Nanobody variants against a YXWGXW repeat-containing protein

The target was a YXWGXW repeat-containing protein from Filimonas lacunae, possibly one domain of it.

Target sequence: MKTLWKSLTMMSIGALLLSSCASEVAVTEQPMAPVVVQTAPPYPGAVWIGGEWHPRGRQYYYVQPHYVRPRPSRTWQQGYWRSTPRGHVWQRGHWR

Starting nanobody, numbered sequentially along the chain: QVQLQESGGGLVQPGGSLRLSCAASGLTSDKNQWSWYRQAPGKERELVATTIDDDGLTQYADSVKGRFTISRDNAKNTVSLQMNSLKPEDTAVYYCNLLDDEDGEYESYWGQGTQVTVSS

Here is the predicted structure of the unmutated complex.
């Protein structure tokens, strides 16, 4: 049964991926963001995306603040640093 | 993997012109925004110009308005910066930047930079 065989393979791979949670990087000190002055919107309805931190290996790299086009019926939720027992983790921004 | 390569920097006299170019390889999305940034010694990297998508919306730093023009060529996956009436304060390393939007996950790619020196 092809579906059951695929599910078994997926479960094994999925279990490894889930157990690792390799994408949640915690740092002991929040990295210092470059100073960025928010400019005037380039057009009506432009949405300011605040700076974001993306994991790369055991560190974070910075994605600078910028304007993007609005998404209809959605609001940007800015990311933030979340404190945990293991250090600080960046909570990613998203469209809500 | 997206890679960016700048070209066109150099030494020029005040009042002169340069055209910077940046080419992308490995680009898989058409929802992207090109920018030029610059960083002079001892200063923070600053936005110079940006263009959003292929509809020609642009933004310029006040210090370069009327002198610099950003343009993009989607067929070649390139962005250019025409710099006219150059001043000594335009001296900096110029960086090409591409922001790729994939479902609200903005990825930022940078070139290695090209030096522009405006000196008499």
């Amino acid at each position: 049964m092809k579906t059951l065989w695929k599910s078994l393979t997926m479960m094994s791979i999925g279990a490894l991926l889930l157990s690792s949670c390799a994408s949640e990087v915690a740092v002991t000190e929040q990295p210092m963001a470059p100073v960025v002055v928010q400019t005037a919107p380039p057009y009506p309805g432009a949405v300011w995306i605040g700076g974001e931190w993306h994991p790369r290996g055991r560190q974070y790299y910075y994605v600078q603040p910028h304007y993007v086009r609005p998404r209809p019926s959605r609001t940007w939720q800015q990311g933030y640093w979340r404190s945990t027992p293991r250090g600080h983790v960046w909570q990613r921004g998203h469209w809500r | 993997q997206v890679q960016l390569q700048e070209s066109g920097g150099g030494l020029v006299q005040p009042g002169g012109s340069l055209r910077l170019s940046c080419a992308a390889s490995g680009l898989t999305s058409d929802k992207n925004q090109w920018s030029w940034y610059r960083q002079a010694p001892g200063k923070e990297r600053e936005l110079v110009a940006t263009t959003i998508d292929d509809d020609g919306l642009t933004q310029y730093a006040d210090s370069v308005k009327g002198r610099f023009t950003i343009s993009r060529d989607n067929a070649k996956n390139t962005v250019s910066l025409q710099m006219n009436s150059l001043k000594p304060e335009d001296t900096a390393v110029y960086y090409c930047n591409l922001l790729d939007d994939e479902d609200g996950e903005y990825e930022s790619y940078w070139g290695q930079g090209t030096q522009v020196t405006v000196s008499s």

All structures and binding effects here were computed, and only experiments could confirm them.

Variant 1. I52→F + L57→Y changed the binder's CDR2, where I52 lay against target Y43 and L57 grazed target Y43 and R69. Against the starting design, the first baseline, this variant won on predicted affinity. F52 touched target P42, Y43 and Y67, and Y57 settled against target Y43. Aromatic rings probably covered this proline and tyrosine surface more fully, though neither change was tested alone. Both entered the baseline.

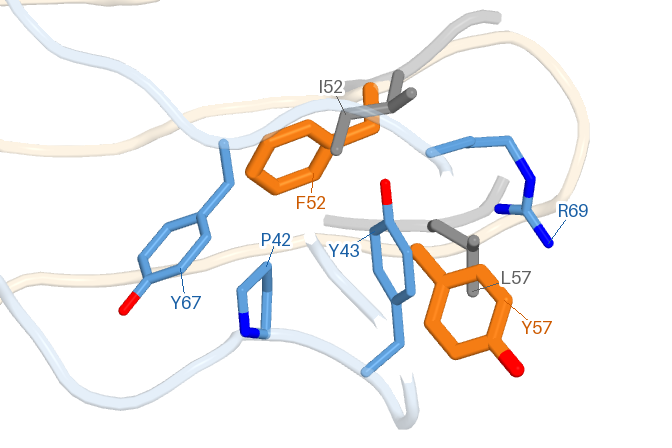
I52→F + L57→Y near target P42, Y43, Y67 and R69, with old side chains gray, new ones orange and target residues blue. In every panel, a dashed line is a polar contact in that particular model; some don't hold up in repeat predictions, and the text doesn't count them.

Variant 2. Y106→P + E107→S changed CDR3. Binder Y106 nestled against target I49, H66, V68 and W76 and hydrogen-bonded to target W95 and, through a backbone bond, H54. Binder E107 hydrogen-bonded to target H54 and Y61. Binding was expected to decrease sharply relative to the baseline, and no reliable complex emerged. Proline lacks both the aromatic ring and a backbone NH, and serine has less reach than glutamate, so either could have been responsible. The pair was dropped.

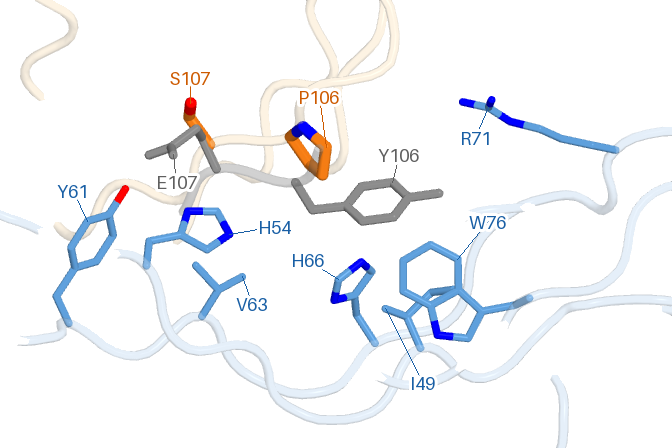
Y106→P + E107→S, overlaid on the earlier pose, near target I49, H54, Y61, H66 and W76.

Variant 3. N97→Q + D101→E lengthened two CDR3 side chains. N97 had hydrogen-bonded to target Q64, and D101 had formed a salt bridge with target R71. With both introduced, predicted affinity fell steeply, and the binder's placement became uncertain. Each change kept its functional group, suggesting that at least one site was sensitive to length. Neither was kept.

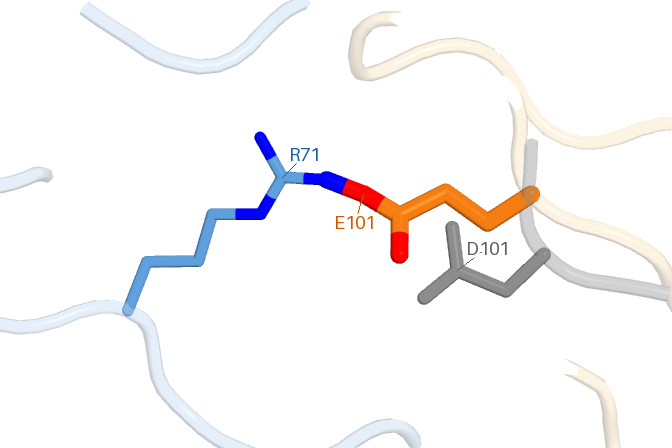
D101→E beside target R71.

Variant 4. L99→Y + D101→N replaced a CDR3 leucine resting on target H66 and the aspartate paired with target R71. The predictions suggested that this binder would hold the target far less avidly, and they gave no dependable pose. Crowding by tyrosine, loss of the negative charge, or both could explain this. The baseline stood.

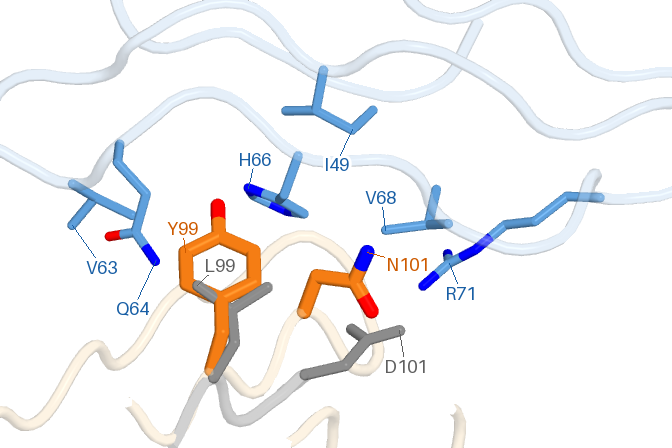
L99→Y + D101→N, overlaid on the earlier pose, near target Q64, H66 and R71.

Variant 5. Y57→A + D103→L removed the CDR2 ring lying on target Y43 and a CDR3 salt bridge to target R71. Against the baseline, the variant lost on predicted affinity and was set aside. A57 and L103 only brushed those partners. Alanine offers little surface and leucine cannot pair with a charge, so both may have contributed.

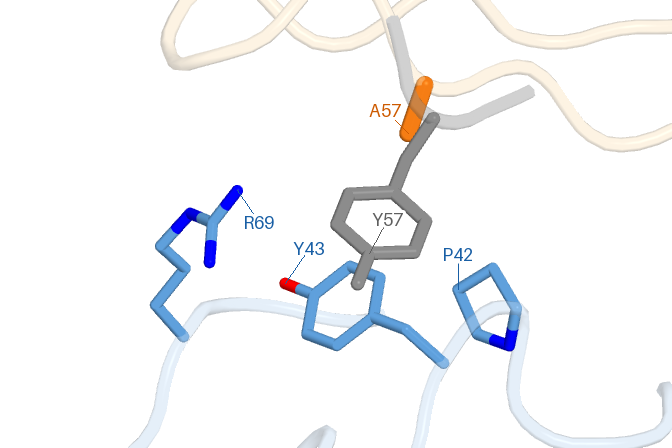
Y57→A near target P42, Y43 and R69.

Variant 6. F52→T + D53→N changed CDR2, where F52 covered target P42, Y43 and Y67, and D53 made only glancing contact with target R69 in this baseline. Binding was expected to decrease, and the complex could not be modelled with confidence. Losing the ring was a plausible cause, but so was removing an acid near an arginine. Both changes were discarded.

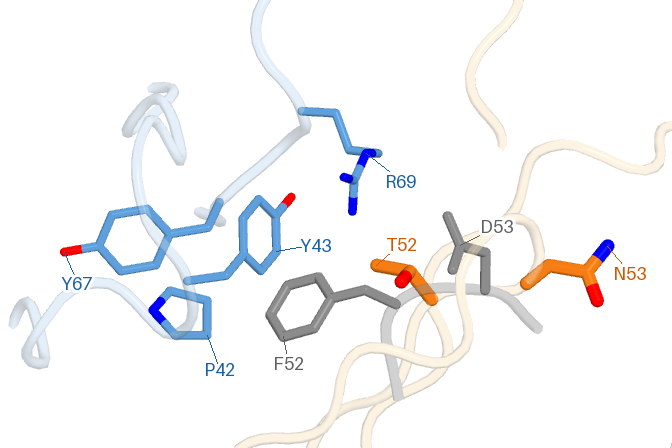
F52→T + D53→N, overlaid on the earlier pose, near target P42, Y43, Y67 and R69.

Variant 7. Q59→T shortened a CDR2 residue that touched target P42 and hydrogen-bonded to target T39 and the backbone of A40. Predicted affinity held roughly steady. T59 kept only the P42 contact, while binder F52 exchanged target P42 and Y67 for R69. The lost hydrogen bonds apparently added little, or the rearrangement offset them. Q59 stayed.

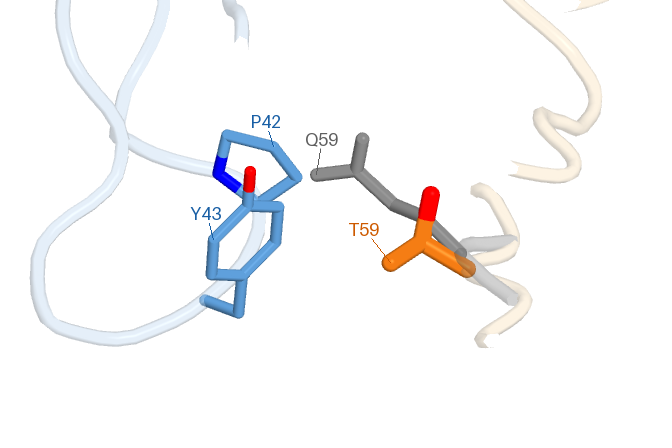
Q59→T near target P42 and Y43, with the old binder overlaid on the new pose.

Variant 8. N97→D put an acid in place of the CDR3 amide that hydrogen-bonded to target Q64. This binder was predicted to bind much less avidly, with no trustworthy pose, and was rejected. Aspartate has nearly the same shape but adds a charge and loses the side-chain hydrogen-bond donor. Together with variant 3, this suggested that the site suited a short, neutral amide.

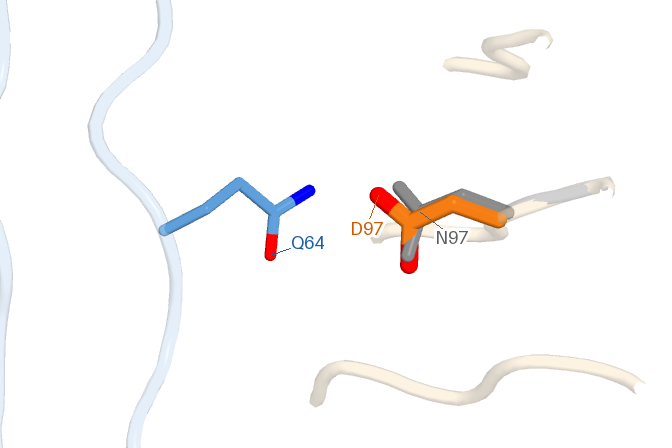
N97→D, overlaid on the earlier pose, beside target Q64.

Variant 9. Y106→Q replaced the CDR3 ring that sat among target I49, H66, V68 and W76 and hydrogen-bonded to target W95. Against the baseline, it lost heavily on predicted affinity, and no binding arrangement was convincing. Glutamine can form hydrogen bonds but probably could not fill this largely hydrophobic site. Removing the tyrosine was thus damaging even with binder E107 intact, and Y106 remained.

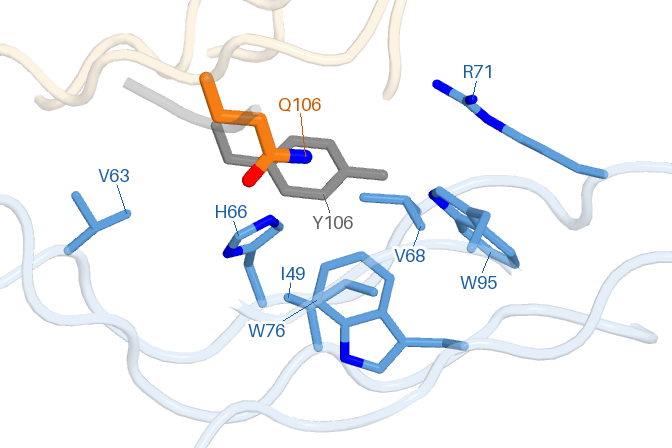
Y106→Q, overlaid on the earlier pose, near target I49, H66, V68, W76 and W95.

Variant 10. D103→T changed the CDR3 aspartate that formed a salt bridge with target R71. Binding was expected to drop far below the baseline, and the model settled on no clear pose. Threonine is small and polar but neutral, which pointed to the charge as the important feature. The aspartate was retained.

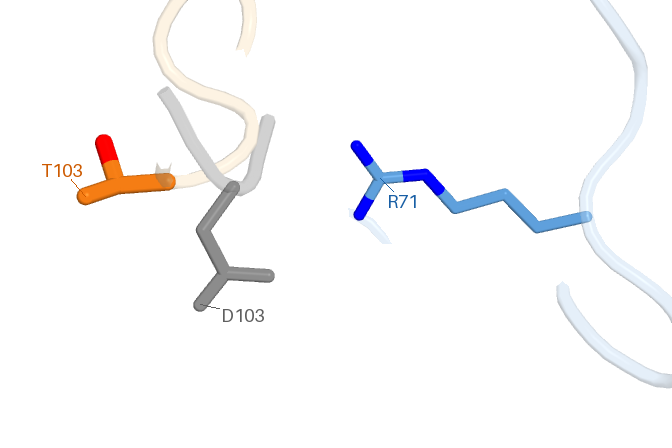
D103→T beside target R71.

Variant 11. G56→R added a long, basic side chain at a CDR2 position with no steady target contact. With it, predicted affinity rose. R56 found no lasting partner either, and binder F52 lost its contact with target Y67, so the contacts did not explain the gain. R56 joined the baseline.

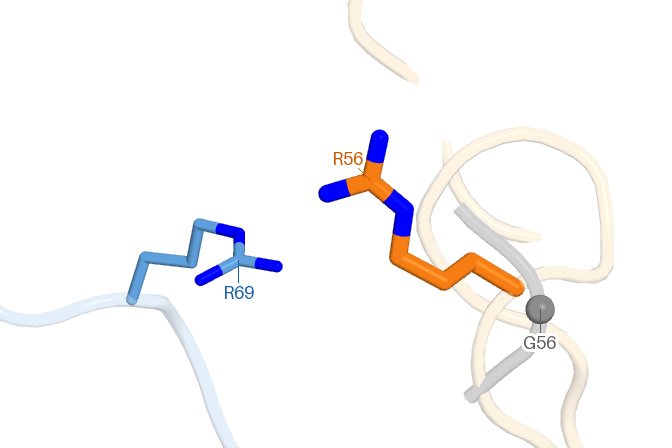
G56→R near target R69.

Variant 12. G104→W placed a bulky ring in CDR3, where the glycine had skimmed target R71, W76 and W95. The binder was predicted to hold the target far less avidly, and its position was unresolved. The loop may have needed glycine's small size or backbone freedom. The change was not adopted.

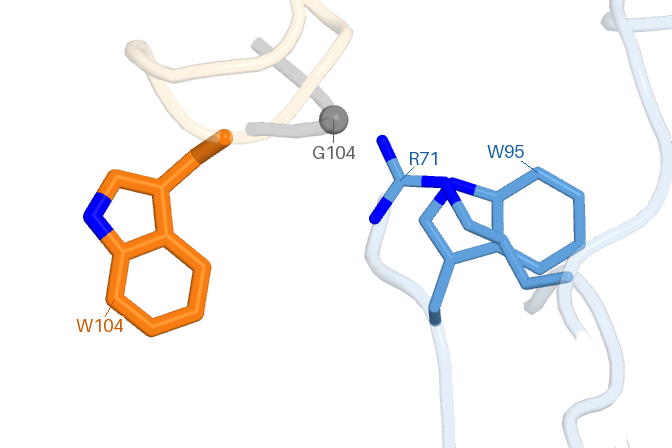
G104→W near target R71 and W95.

Variant 13. L99→I moved the branch point of the CDR3 side chain resting on target H66. Against the baseline, this variant won on predicted affinity. I99 still touched target H66, and binder E105 gained a close contact with target R92. Branching nearer the backbone may have steadied the loop without adding bulk. I99 was carried forward.

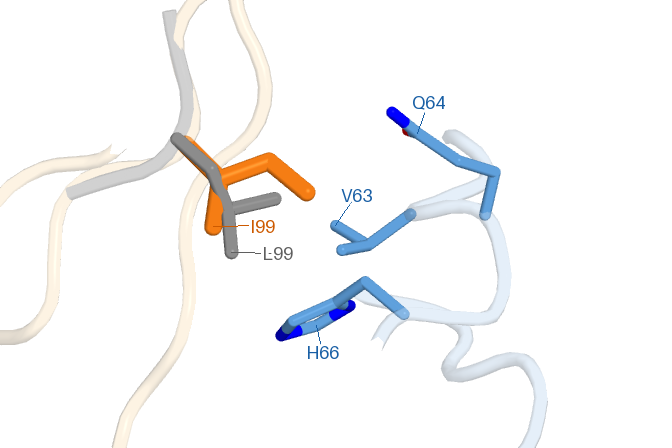
L99→I near target V63, Q64 and H66.

Variant 14. D103→W exchanged the CDR3 acid paired with target R71 for a large aromatic residue. Binding was expected to decrease relative to the baseline, which was left unchanged. Tryptophan can stack on arginine, but W103 hardly met target R71. As with leucine and threonine, the missing charge was the likely cause, although it did not explain why threonine fared worst.

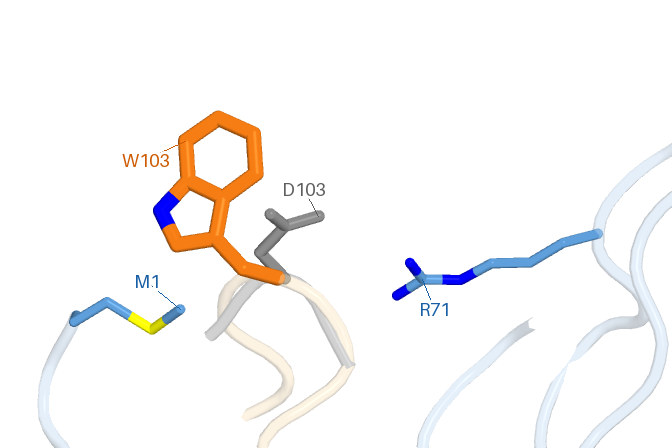
D103→W near target M1 and R71.

Variant 15. D53→E + D55→G changed CDR2, where D53 by then formed a salt bridge with target R69 and D55 had no consistent partner. Predicted affinity rose. E53 kept the bridge, and G55 made no steady contact. Binder D54 also paired with target R69, and binder Y57 reached target P44. The longer acid, the flexible glycine or both may have let the loop seat better. The pair entered the baseline.

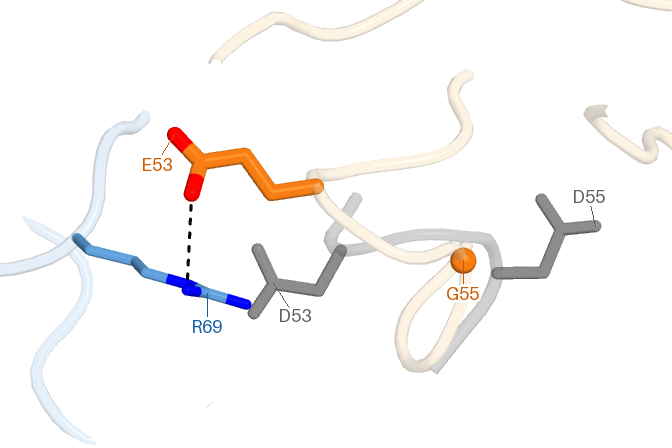
D53→E + D55→G near target R69.

Variant 16. E105→Q neutralized the CDR3 glutamate that formed a salt bridge with target R92. The binder was predicted to bind about as before. Q105 lay against target R92 and hydrogen-bonded to it, while binder Y57 lost target P44. A neutral polar partner seemed sufficient for this arginine, but E105 stayed.

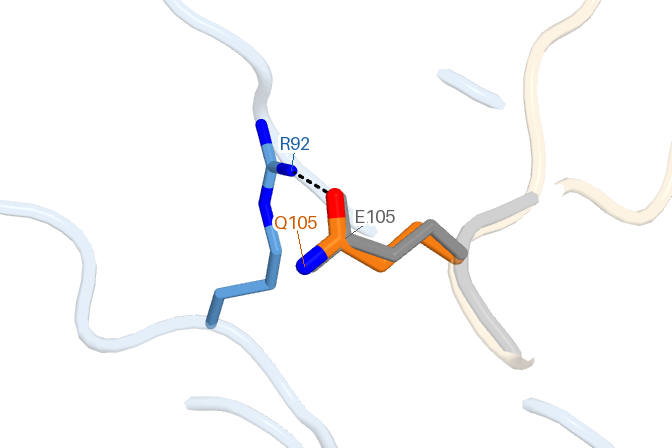
E105→Q beside target R92.

Variant 17. G104→W was tried on the updated baseline, whose glycine still only grazed target R71, W76 and W95. It lost by a wide margin on predicted affinity and was dropped. W104 pressed against target R69, P70, R71 and W95, but binder D54, Y57 and I99 lost their contacts with target R69, P44 and Q64, respectively. The ring apparently made room for itself at the expense of the wider fit.

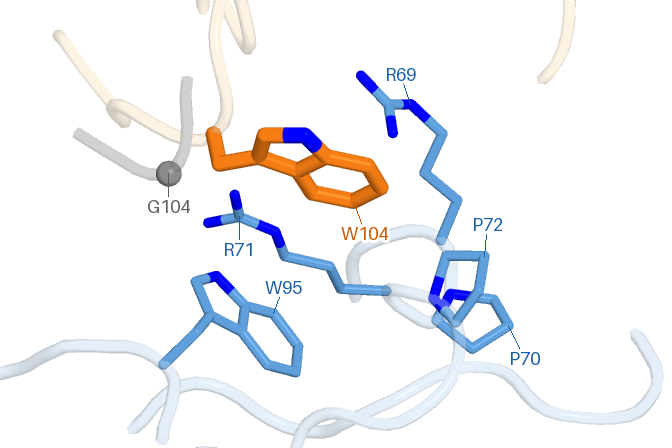
G104→W near target R69, P70, R71 and W95.

Variant 18. N32→Y + G104→W combined a change at a CDR1 position lacking steady contacts with replacement of that lightly touching CDR3 glycine. Binding was expected to decrease, though less than with tryptophan alone. W104 touched target R69, R71 and W95, and the same contacts disappeared as in variant 17. Binder Y37 gained contact with target Q64, D101 a salt bridge to target R69, and E105 a backbone hydrogen bond to target R92. Y32 had no steady partner, so any cushioning was probably indirect. Neither change was kept.

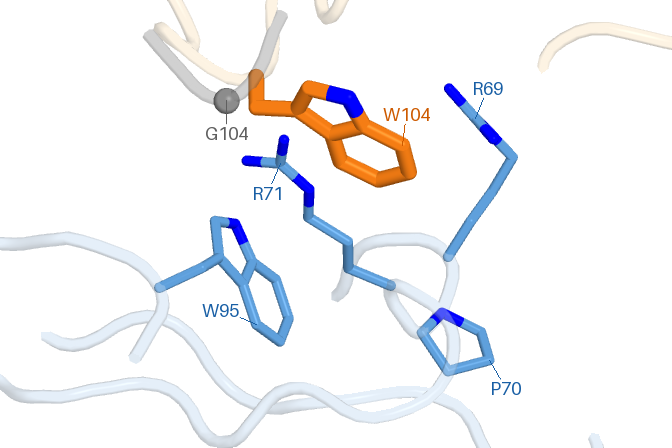
G104→W, from the paired variant, near target R69, P70, R71 and W95.

Variant 19. E102→V replaced a CDR3 acid that had no stable target contact. Predicted affinity held about level. V102 likewise engaged nothing, suggesting that this charge mattered little to the interface. E102 remained.

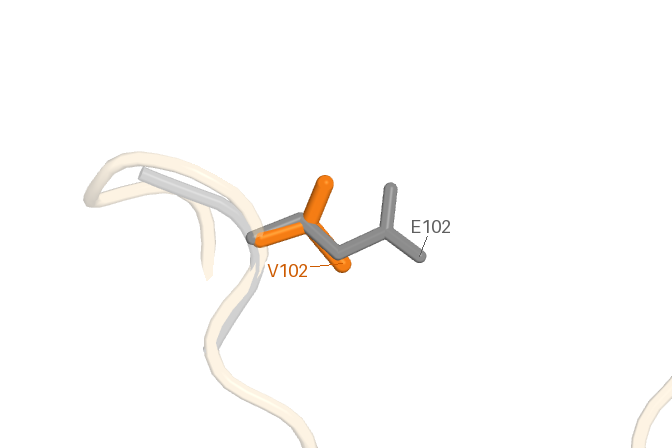
E102→V, with no target residue close enough to be drawn.

The best design was variant 15, carrying I52→F + D53→E + D55→G + G56→R + L57→Y + L99→I. Its predicted binding was far better than that of the starting nanobody, and its interface was modelled with confidence.

Final sequence: QVQLQESGGGLVQPGGSLRLSCAASGLTSDKNQWSWYRQAPGKERELVATTFEDGRYTQYADSVKGRFTISRDNAKNTVSLQMNSLKPEDTAVYYCNLIDDEDGEYESYWGQGTQVTVSS

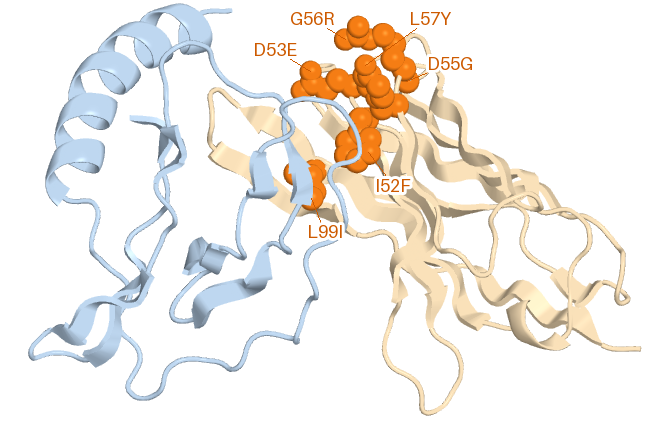
The whole final complex, with the target pale blue, the binder pale orange and side chains that differ from the start as orange spheres.

On the target's strands, the predictions favored a tyrosine at binder position 106, set against target I49, H66, V68 and W76 and hydrogen-bonded to W95. Nearby, they favored a short neutral amide at binder 97 for target Q64, and isoleucine at 99 against target Q64 and H66. Binder Q33, Y37, E107 and S108 supplied further hydrogen bonds, but none was tested alone.

On the target's loops, the predictions favored aromatic rings at binder 52 and 57 over target P42, Y43 and P44. They also favored acids at binder 53 and 54 for target R69, and at 101 and 103 for target R71, with the clearest evidence at 103. Binder 59, 102 and 105 tolerated the changes tried, and R56 helped for reasons that remained unclear. The changes to avoid, on these predictions, were removing the ring at binder 106, putting an acid at 97, neutralizing 103, and replacing glycine 104 with a bulky tryptophan.